# Refining a minibinder against translation initiation factor IF-3

The target is IF-3, a protein that helps the bacterial ribosome begin translation, here from a candidate-phylum bacterium.

Target sequence: MKSRRKRSKVEAVKYRANYQIEAPVVKVVDENKRMIGEMPTKEAIRLAKSKGLDLIEVAPTATPPVCRILDYGKFIYEKKRKERESRKRQHQVDVRQMRFTLKISDHDYQVKLKKIRKFLTAGNRVRIMVRLRGREITRKNLALDLINQILKDVTDLGSLEGNYKIEERNVTGLIIPRR

The site spans strands bearing K27, V29, V58, A59, V66 and R68, loops including Y15, N32 to M35 and T61 to T63, and a helical stretch bearing K79, R81, K82 and R89. The binder has 67 residues in four helices.

Starting binder: PGYSEEEVEREVEEILRRHGLEDYKLLFEDMTFEQMFETARFVFPDPEVAERVLREFEELERRVEAQ

The two are predicted to dock like this:
Amino acid sequence: MKSRRKRSKVEAVKYRANYQIEAPVVKVVDENKRMIGEMPTKEAIRLAKSKGLDLIEVAPTATPPVCRILDYGKFIYEKKRKERESRKRQHQVDVRQMRFTLKISDHDYQVKLKKIRKFLTAGNRVRIMVRLRGREITRKNLALDLINQILKDVTDLGSLEGNYKIEERNVTGLIIPRR
Amino acid sequence: PGYSEEEVEREVEEILRRHGLEDYKLLFEDMTFEQMFETARFVFPDPEVAERVLREFEELERRVEAQ
Repeated sequence: MKSRRKRSKVEAVKYRANYQIEAPVVKVVDENKRMIGEMPTKEAIRLAKSKGLDLIEVAPTATPPVCRILDYGKFIYEKKRKERESRKRQHQVDVRQMRFTLKISDHDYQVKLKKIRKFLTAGNRVRIMVRLRGREITRKNLALDLINQILKDVTDLGSLEGNYKIEERNVTGLIIPRR
Repeated sequence: PGYSEEEVEREVEEILRRHGLEDYKLLFEDMTFEQMFETARFVFPDPEVAERVLREFEELERRVEAQ
């Protein structure tokens, strides 16, 4: 019986595990990172299961493919954790936040724009956050328009990194300095 | 600042990419340099490619230790 259908990006299985491995023979590196050797895939799966672990095809293009014996869930958890820590470290070092509302006056806009330009000239990254209140939460396009206007006004000093972050009550953009 | 684990992993990935071995990057994750040396000898099919990659891993190890 089909266990579940994954149509999202995760349908492109990044790592074949256990019975998903199609090669008849694999090279195996065990849970202690020791090289065990070549063996039939079914034997490698049995070996991993006897240890309470999984067989993961980590180098599928090798001949034969190379697999590691490890806990799949822990492996995925650790990769996600390392990615979060890497991003946190970068953001913590040099990001200044500037908050906006949709009803910002022209005067207040210019004051904040001057600060943004000063931060970018100094080499800082600037996170623009447009806070949405009440019925404004349905008007995220206006928040995007505001951020785009800011980007146009600082194009000589910086550019948008990645995509906008759209949340229920916030729209955020990260501006990085040019050189 | 010195080399973090993430920076070492990025350098290892770049070394593999230069040799057309980027598909092997997951194999080398969470390994000490000694483990990487032994793994490379075990998995790479061409001894000359393995030797070149090992030299670059050794050079990376020296840079990391010199910090």

All structures here are computed, and every verdict on binding comes from rating those models rather than from measurement. Each mutant is built from and compared with the incumbent, the best design so far. Changes always refer to the binder.

## L26->D

With L26->D introduced, the predicted affinity holds about steady. In helix 2, leucine lies against the target's Y15, V58 and K79. Aspartate keeps these neighbours, adding a hydrogen bond to Y15 and a salt bridge to K79. Meanwhile the binder's R10 nears the target's R89, a repulsion that may offset the gain. The starting design remains the incumbent.

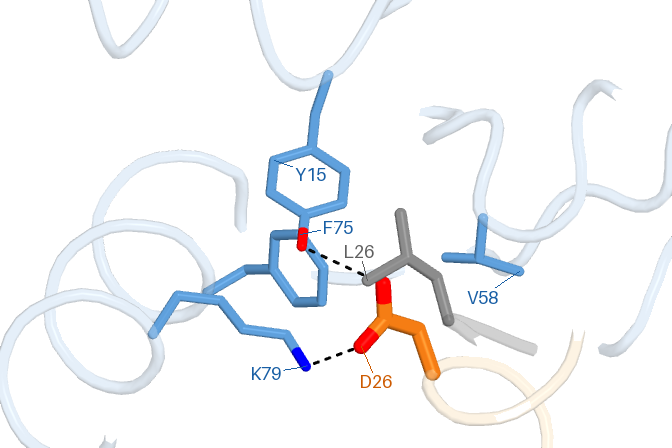
L26->D beside the target's Y15, V58 and K79, with the old side chain gray, the new one orange and target residues blue. Here and below, any dashes link polar atoms that lie close in one sampled model; the text follows the consensus of the predictions, so the two can differ.

## F42->S

With F42->S, the binder appears in the model to bind more tightly. The phenylalanine in helix 3 covers the target's K27, V29, M35 and G37. Serine retains just the M35 contact and the backbone hydrogen bond to K27, and R10 again approaches R89. Lost contacts do not explain a gain, though the ring may have been too bulky here. This mutant becomes the incumbent.

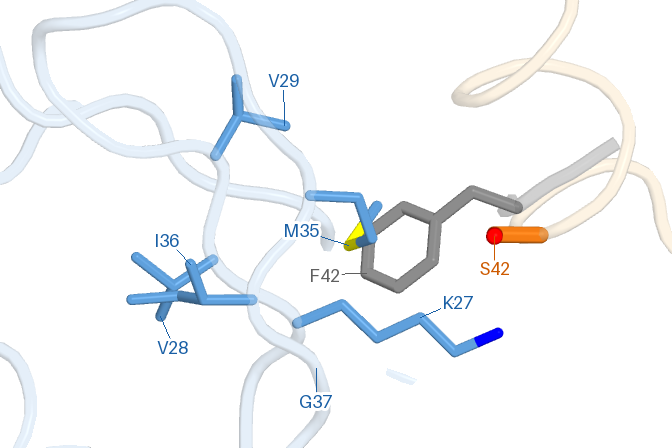
F42->S near the target's K27, V29, M35 and G37.

## L26->D alongside S42

My guess, from the prediction, is that L26->D now strengthens binding. Aspartate again supplies the bonds to the target's Y15 and K79 that leucine cannot make. This time the R10 repulsion is already in the incumbent, so it may add no new cost. A change can evidently fare differently in another background, and D26 is kept.

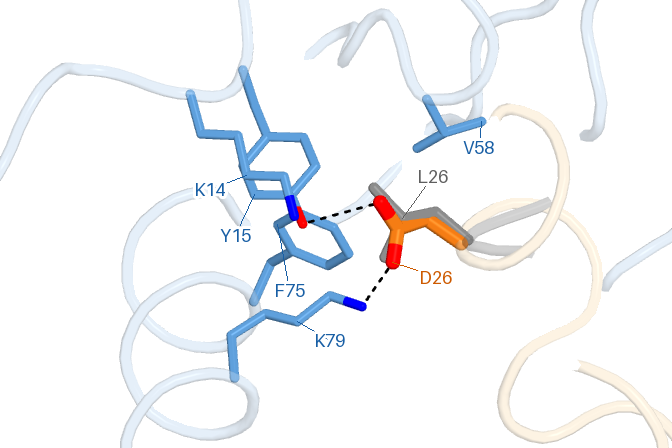
L26->D with the target's Y15, V58 and K79.

## E6->D and V43->I

With E6->D and V43->I introduced, the computed affinity falls. In helix 1, the shorter aspartate keeps the salt bridge to the target's R89 but no longer rests against it or approaches E85. In helix 3, isoleucine reaches beyond valine's partner, V66, to K27 and M35. Crowding is possible, but the two effects cannot be separated. Neither change is kept.

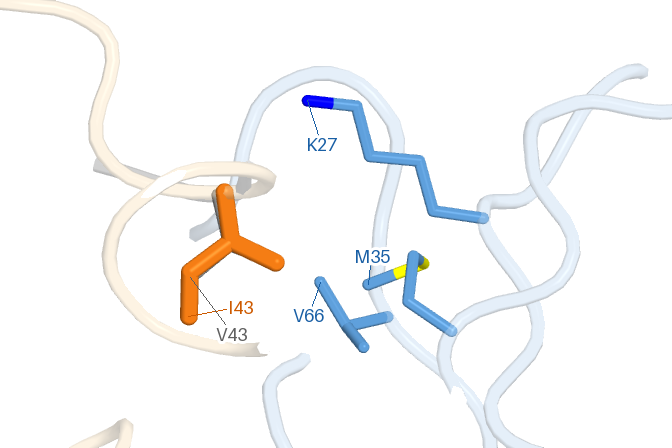
V43->I among the target's K27, M35 and V66.

## Q35->N and P45->K

With Q35->N and P45->K, the binder is predicted to bind more tightly. Asparagine in helix 3 preserves glutamine's contact with the target's K33 and adds a hydrogen bond to its backbone, perhaps because the shorter amide is better placed. In the following loop, lysine reaches T63, where proline had no lasting partner. The binder's M31 also meets V29. Either change could be responsible, and both join the incumbent.

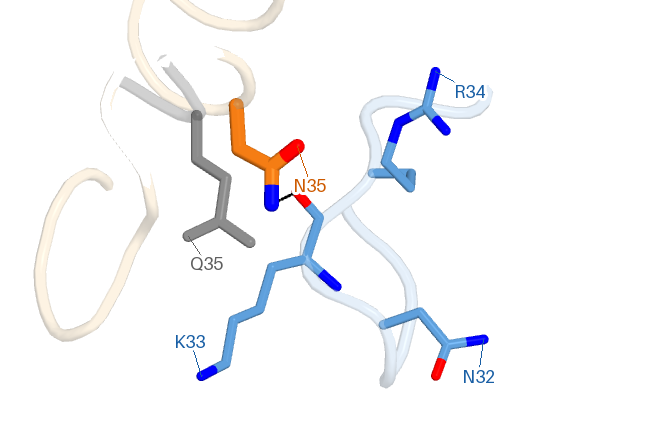
Q35->N beside the target's N32, K33 and R34.

## E6->D and L27->A

The model suggests that E6->D with L27->A leaves binding about unchanged. Position 6 now lacks a steady partner with either acid. In helix 2, leucine touches the target's V58, V66 and R68, while alanine reaches only V66. The backbone hydrogen bond to R68 passes from position 27 to D26, which may compensate. The incumbent stays.

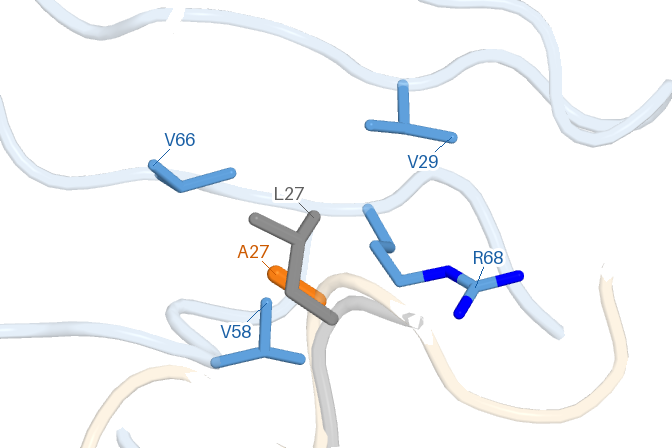
L27->A facing the target's V58, V66 and R68.

## L27->I, E29->L and D30->S

With L27->I, E29->L and D30->S introduced, the expected affinity stays roughly level. Isoleucine lies against the target's A59 and V66 instead of V58, V66 and R68. In the adjoining loop, L29 gives up salt bridges to K79 and K82, and S30 gives up one to K33. All three positions retain their backbone hydrogen bonds, which may explain the tolerance, along with a new bond from N35 to R34. None of these changes is adopted.

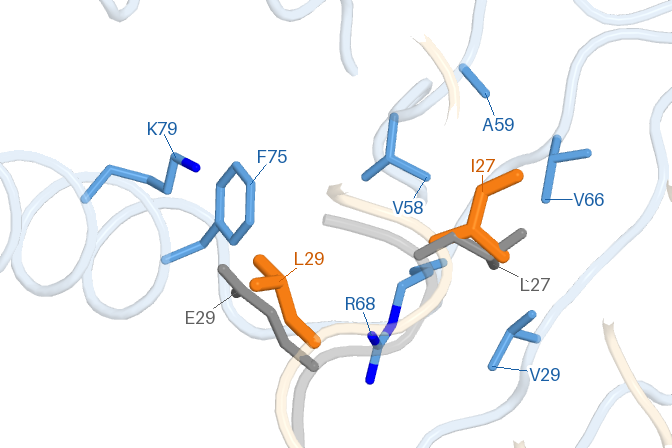
L27->I and E29->L near the target's V58, A59, V66, R68 and K79.

## M31->E, N35->Q and T39->S

With M31->E, N35->Q and T39->S, the modelled binder appears to bind far less tightly. It cannot be placed reliably, so the new contacts are unknown. In the incumbent, the loop residue M31 rests on the target's V29, N35 bonds to K33, and T39 in helix 3 grazes V29 and M35. Earlier designs tolerated Q35, so a charge beside hydrophobic V29 is a plausible but unproven culprit. The mutant is discarded.

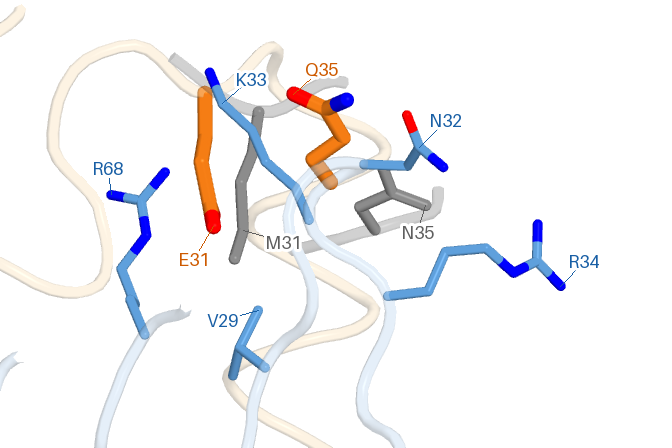
N35->Q and M31->E with the target's V29, K33 and R34.

## E9->D

My reading of the prediction is that E9->D leaves binding much as it was. Either acid in helix 1 forms a salt bridge with the target's K82, so length seems to matter little. Elsewhere, E6 pairs with R81 and N35 bonds to R34, while K45 leaves T63. The incumbent is retained.

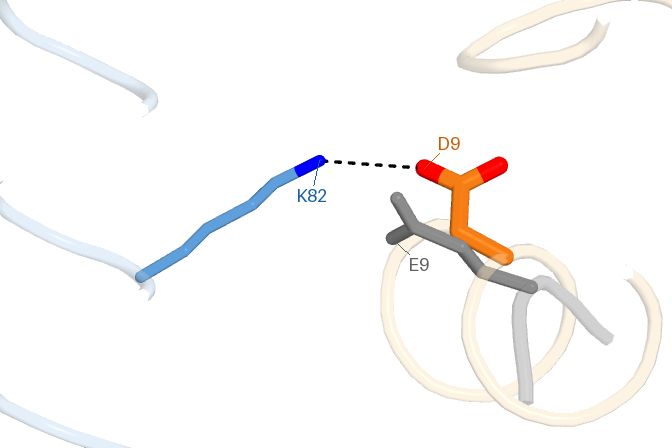
E9->D opposite the target's K82.

## Y24->W and K45->Y

With Y24->W and K45->Y introduced, the predicted affinity drops. Tryptophan in helix 2 keeps tyrosine's contacts with the target's A59 and A62 and adds a hydrogen bond to T61. Y45 loses lysine's contact with T63, but other mutants have lost it without harm, so the contacts give no clear explanation. Both changes are dropped.

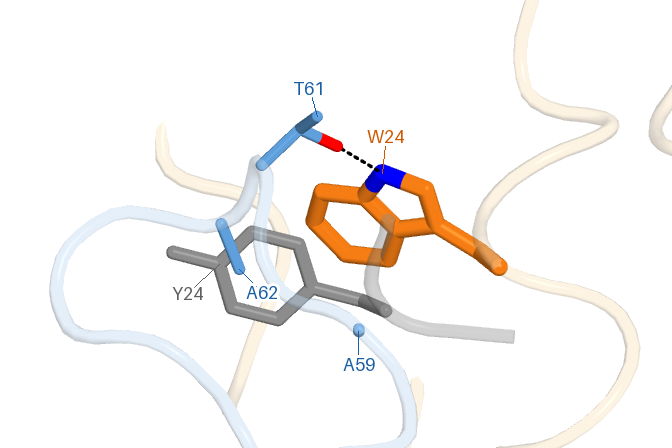
Y24->W against the target's A59, T61 and A62.

## E9->Q, E29->N and K45->D

With E9->Q, E29->N and K45->D, the binder is expected to bind less tightly. Q9 only brushes the target's K82, N29 keeps the backbone bond to R68 but loses the bridges to K79 and K82, and D45 scarcely reaches T63. Since an earlier mutant tolerated an uncharged position 29, losing both acidic partners of K82 may be the problem. The incumbent stands.

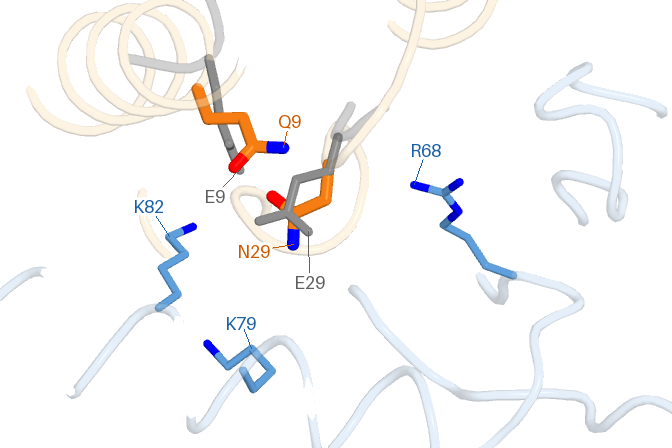
E29->N and E9->Q near the target's R68, K79 and K82.

## E5->Q, E9->D and A50->R

Judging by the model, E5->Q, E9->D and A50->R together strengthen binding. D9 maintains the bridge to the target's K82, while positions 5 in helix 1 and 50 in helix 4 have no steady partner before or after. E6 pairs with R81, and S42 gains a hydrogen bond to K27. Because E9->D alone made little difference, the other changes probably contribute indirectly. All three enter the incumbent.

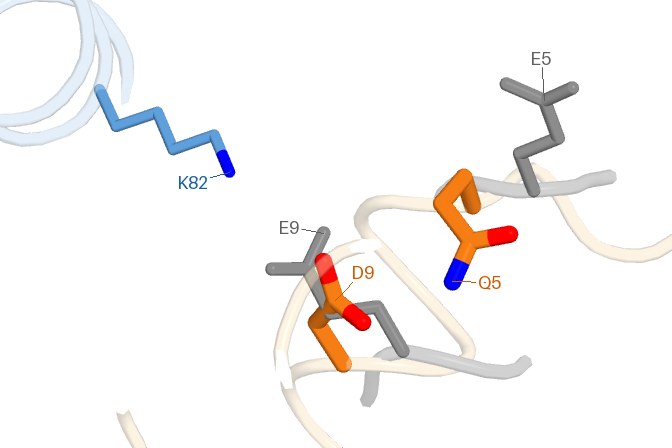
E9->D and E5->Q, with the target's K82.

## D26->R and E29->R

With D26->R and E29->R introduced, the computed affinity falls sharply. R26 still bonds to the target's Y15 but loses V58 and the bridge to K79. R29 keeps its backbone bond to R68 but now sets a positive charge against K79. The binder shifts, breaking the helix 1 bridges to R81 and K82. Repulsion from this basic surface is the likely cause, and the mutant is rejected.

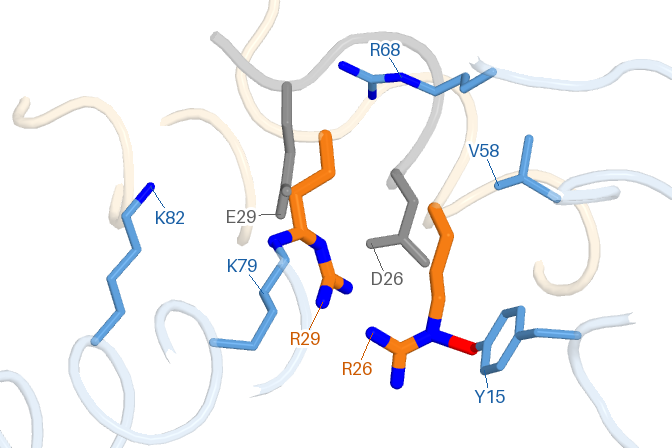
D26->R and E29->R among the target's Y15, V58, R68, K79 and K82.

## E58->R

With E58->R, the binder appears in the prediction to bind about as tightly. Neither side chain at this helix 4 position has a lasting target contact, which probably makes the charge reversal harmless. The change is not kept.

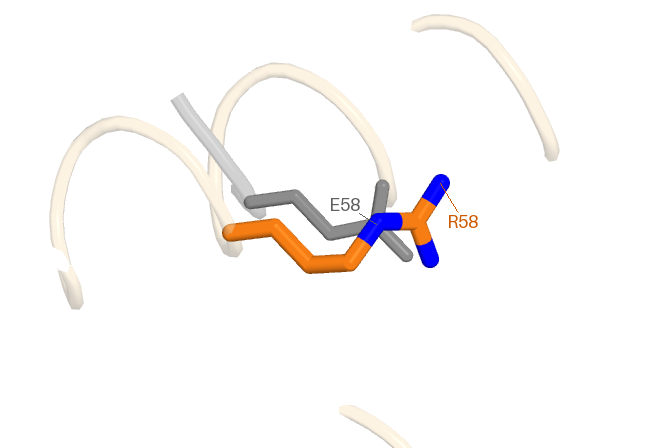
E58->R, with no target residue close enough to draw.

## V8->I and E48->R

My guess from the modelling is that V8->I and E48->R leave binding essentially unchanged. These positions, in helices 1 and 4, make no steady contact with the target in either design. The incumbent stays.

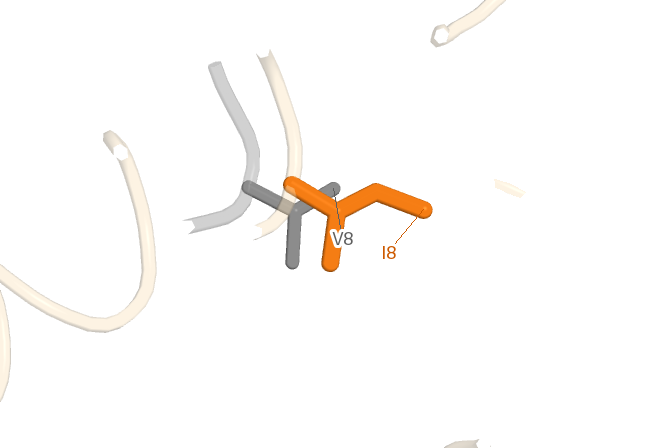
V8->I, with no target residue near enough to show.

## The resulting binder

The best design carries E5->Q, E9->D, L26->D, Q35->N, F42->S, P45->K and A50->R. It is predicted to bind far better than the start, with a confidently modelled interface.

Final binder: PGYSQEEVDREVEEILRRHGLEDYKDLFEDMTFENMFETARSVFKDPEVRERVLREFEELERRVEAQ

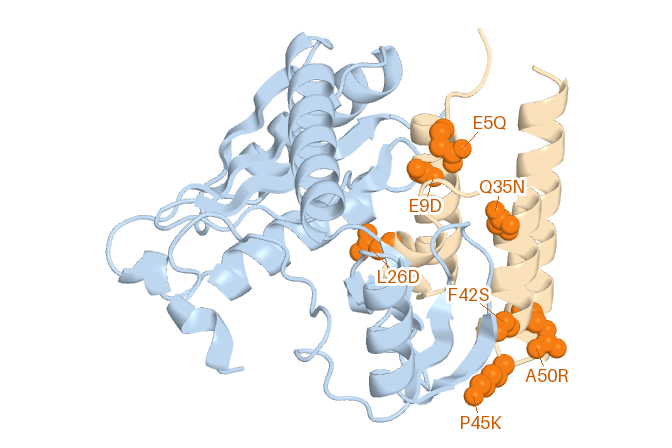
The final complex, with the target pale blue, the binder pale orange and side chains that differ from the start as orange spheres.

## What this target wants

The predictions favor acids facing the target's basic helix: binder D26 and E29 at K79, D9 at K82 and E6 at R81. D26 also bonds to Y15. Backbone hydrogen bonds from positions 27 and 29 to R68, and from 30 to K33, appear to anchor the middle of the interface while tolerating several side chains.

Around these, the favored design places Y24 on the target's A59 and A62, L27 and V43 on V66, and M31 on V29. Small, polar S42 is preferred to phenylalanine near K27 and M35, while N35 at K33 and K45 at T63 are supported only as a pair.

Above all, the predictions argue against arginines at 26 and 29 together, and against combining E31, Q35 and S39. Leaving K82 without an acidic partner also looks risky, as does extra bulk at 24 or 43, though these were only tried alongside other changes.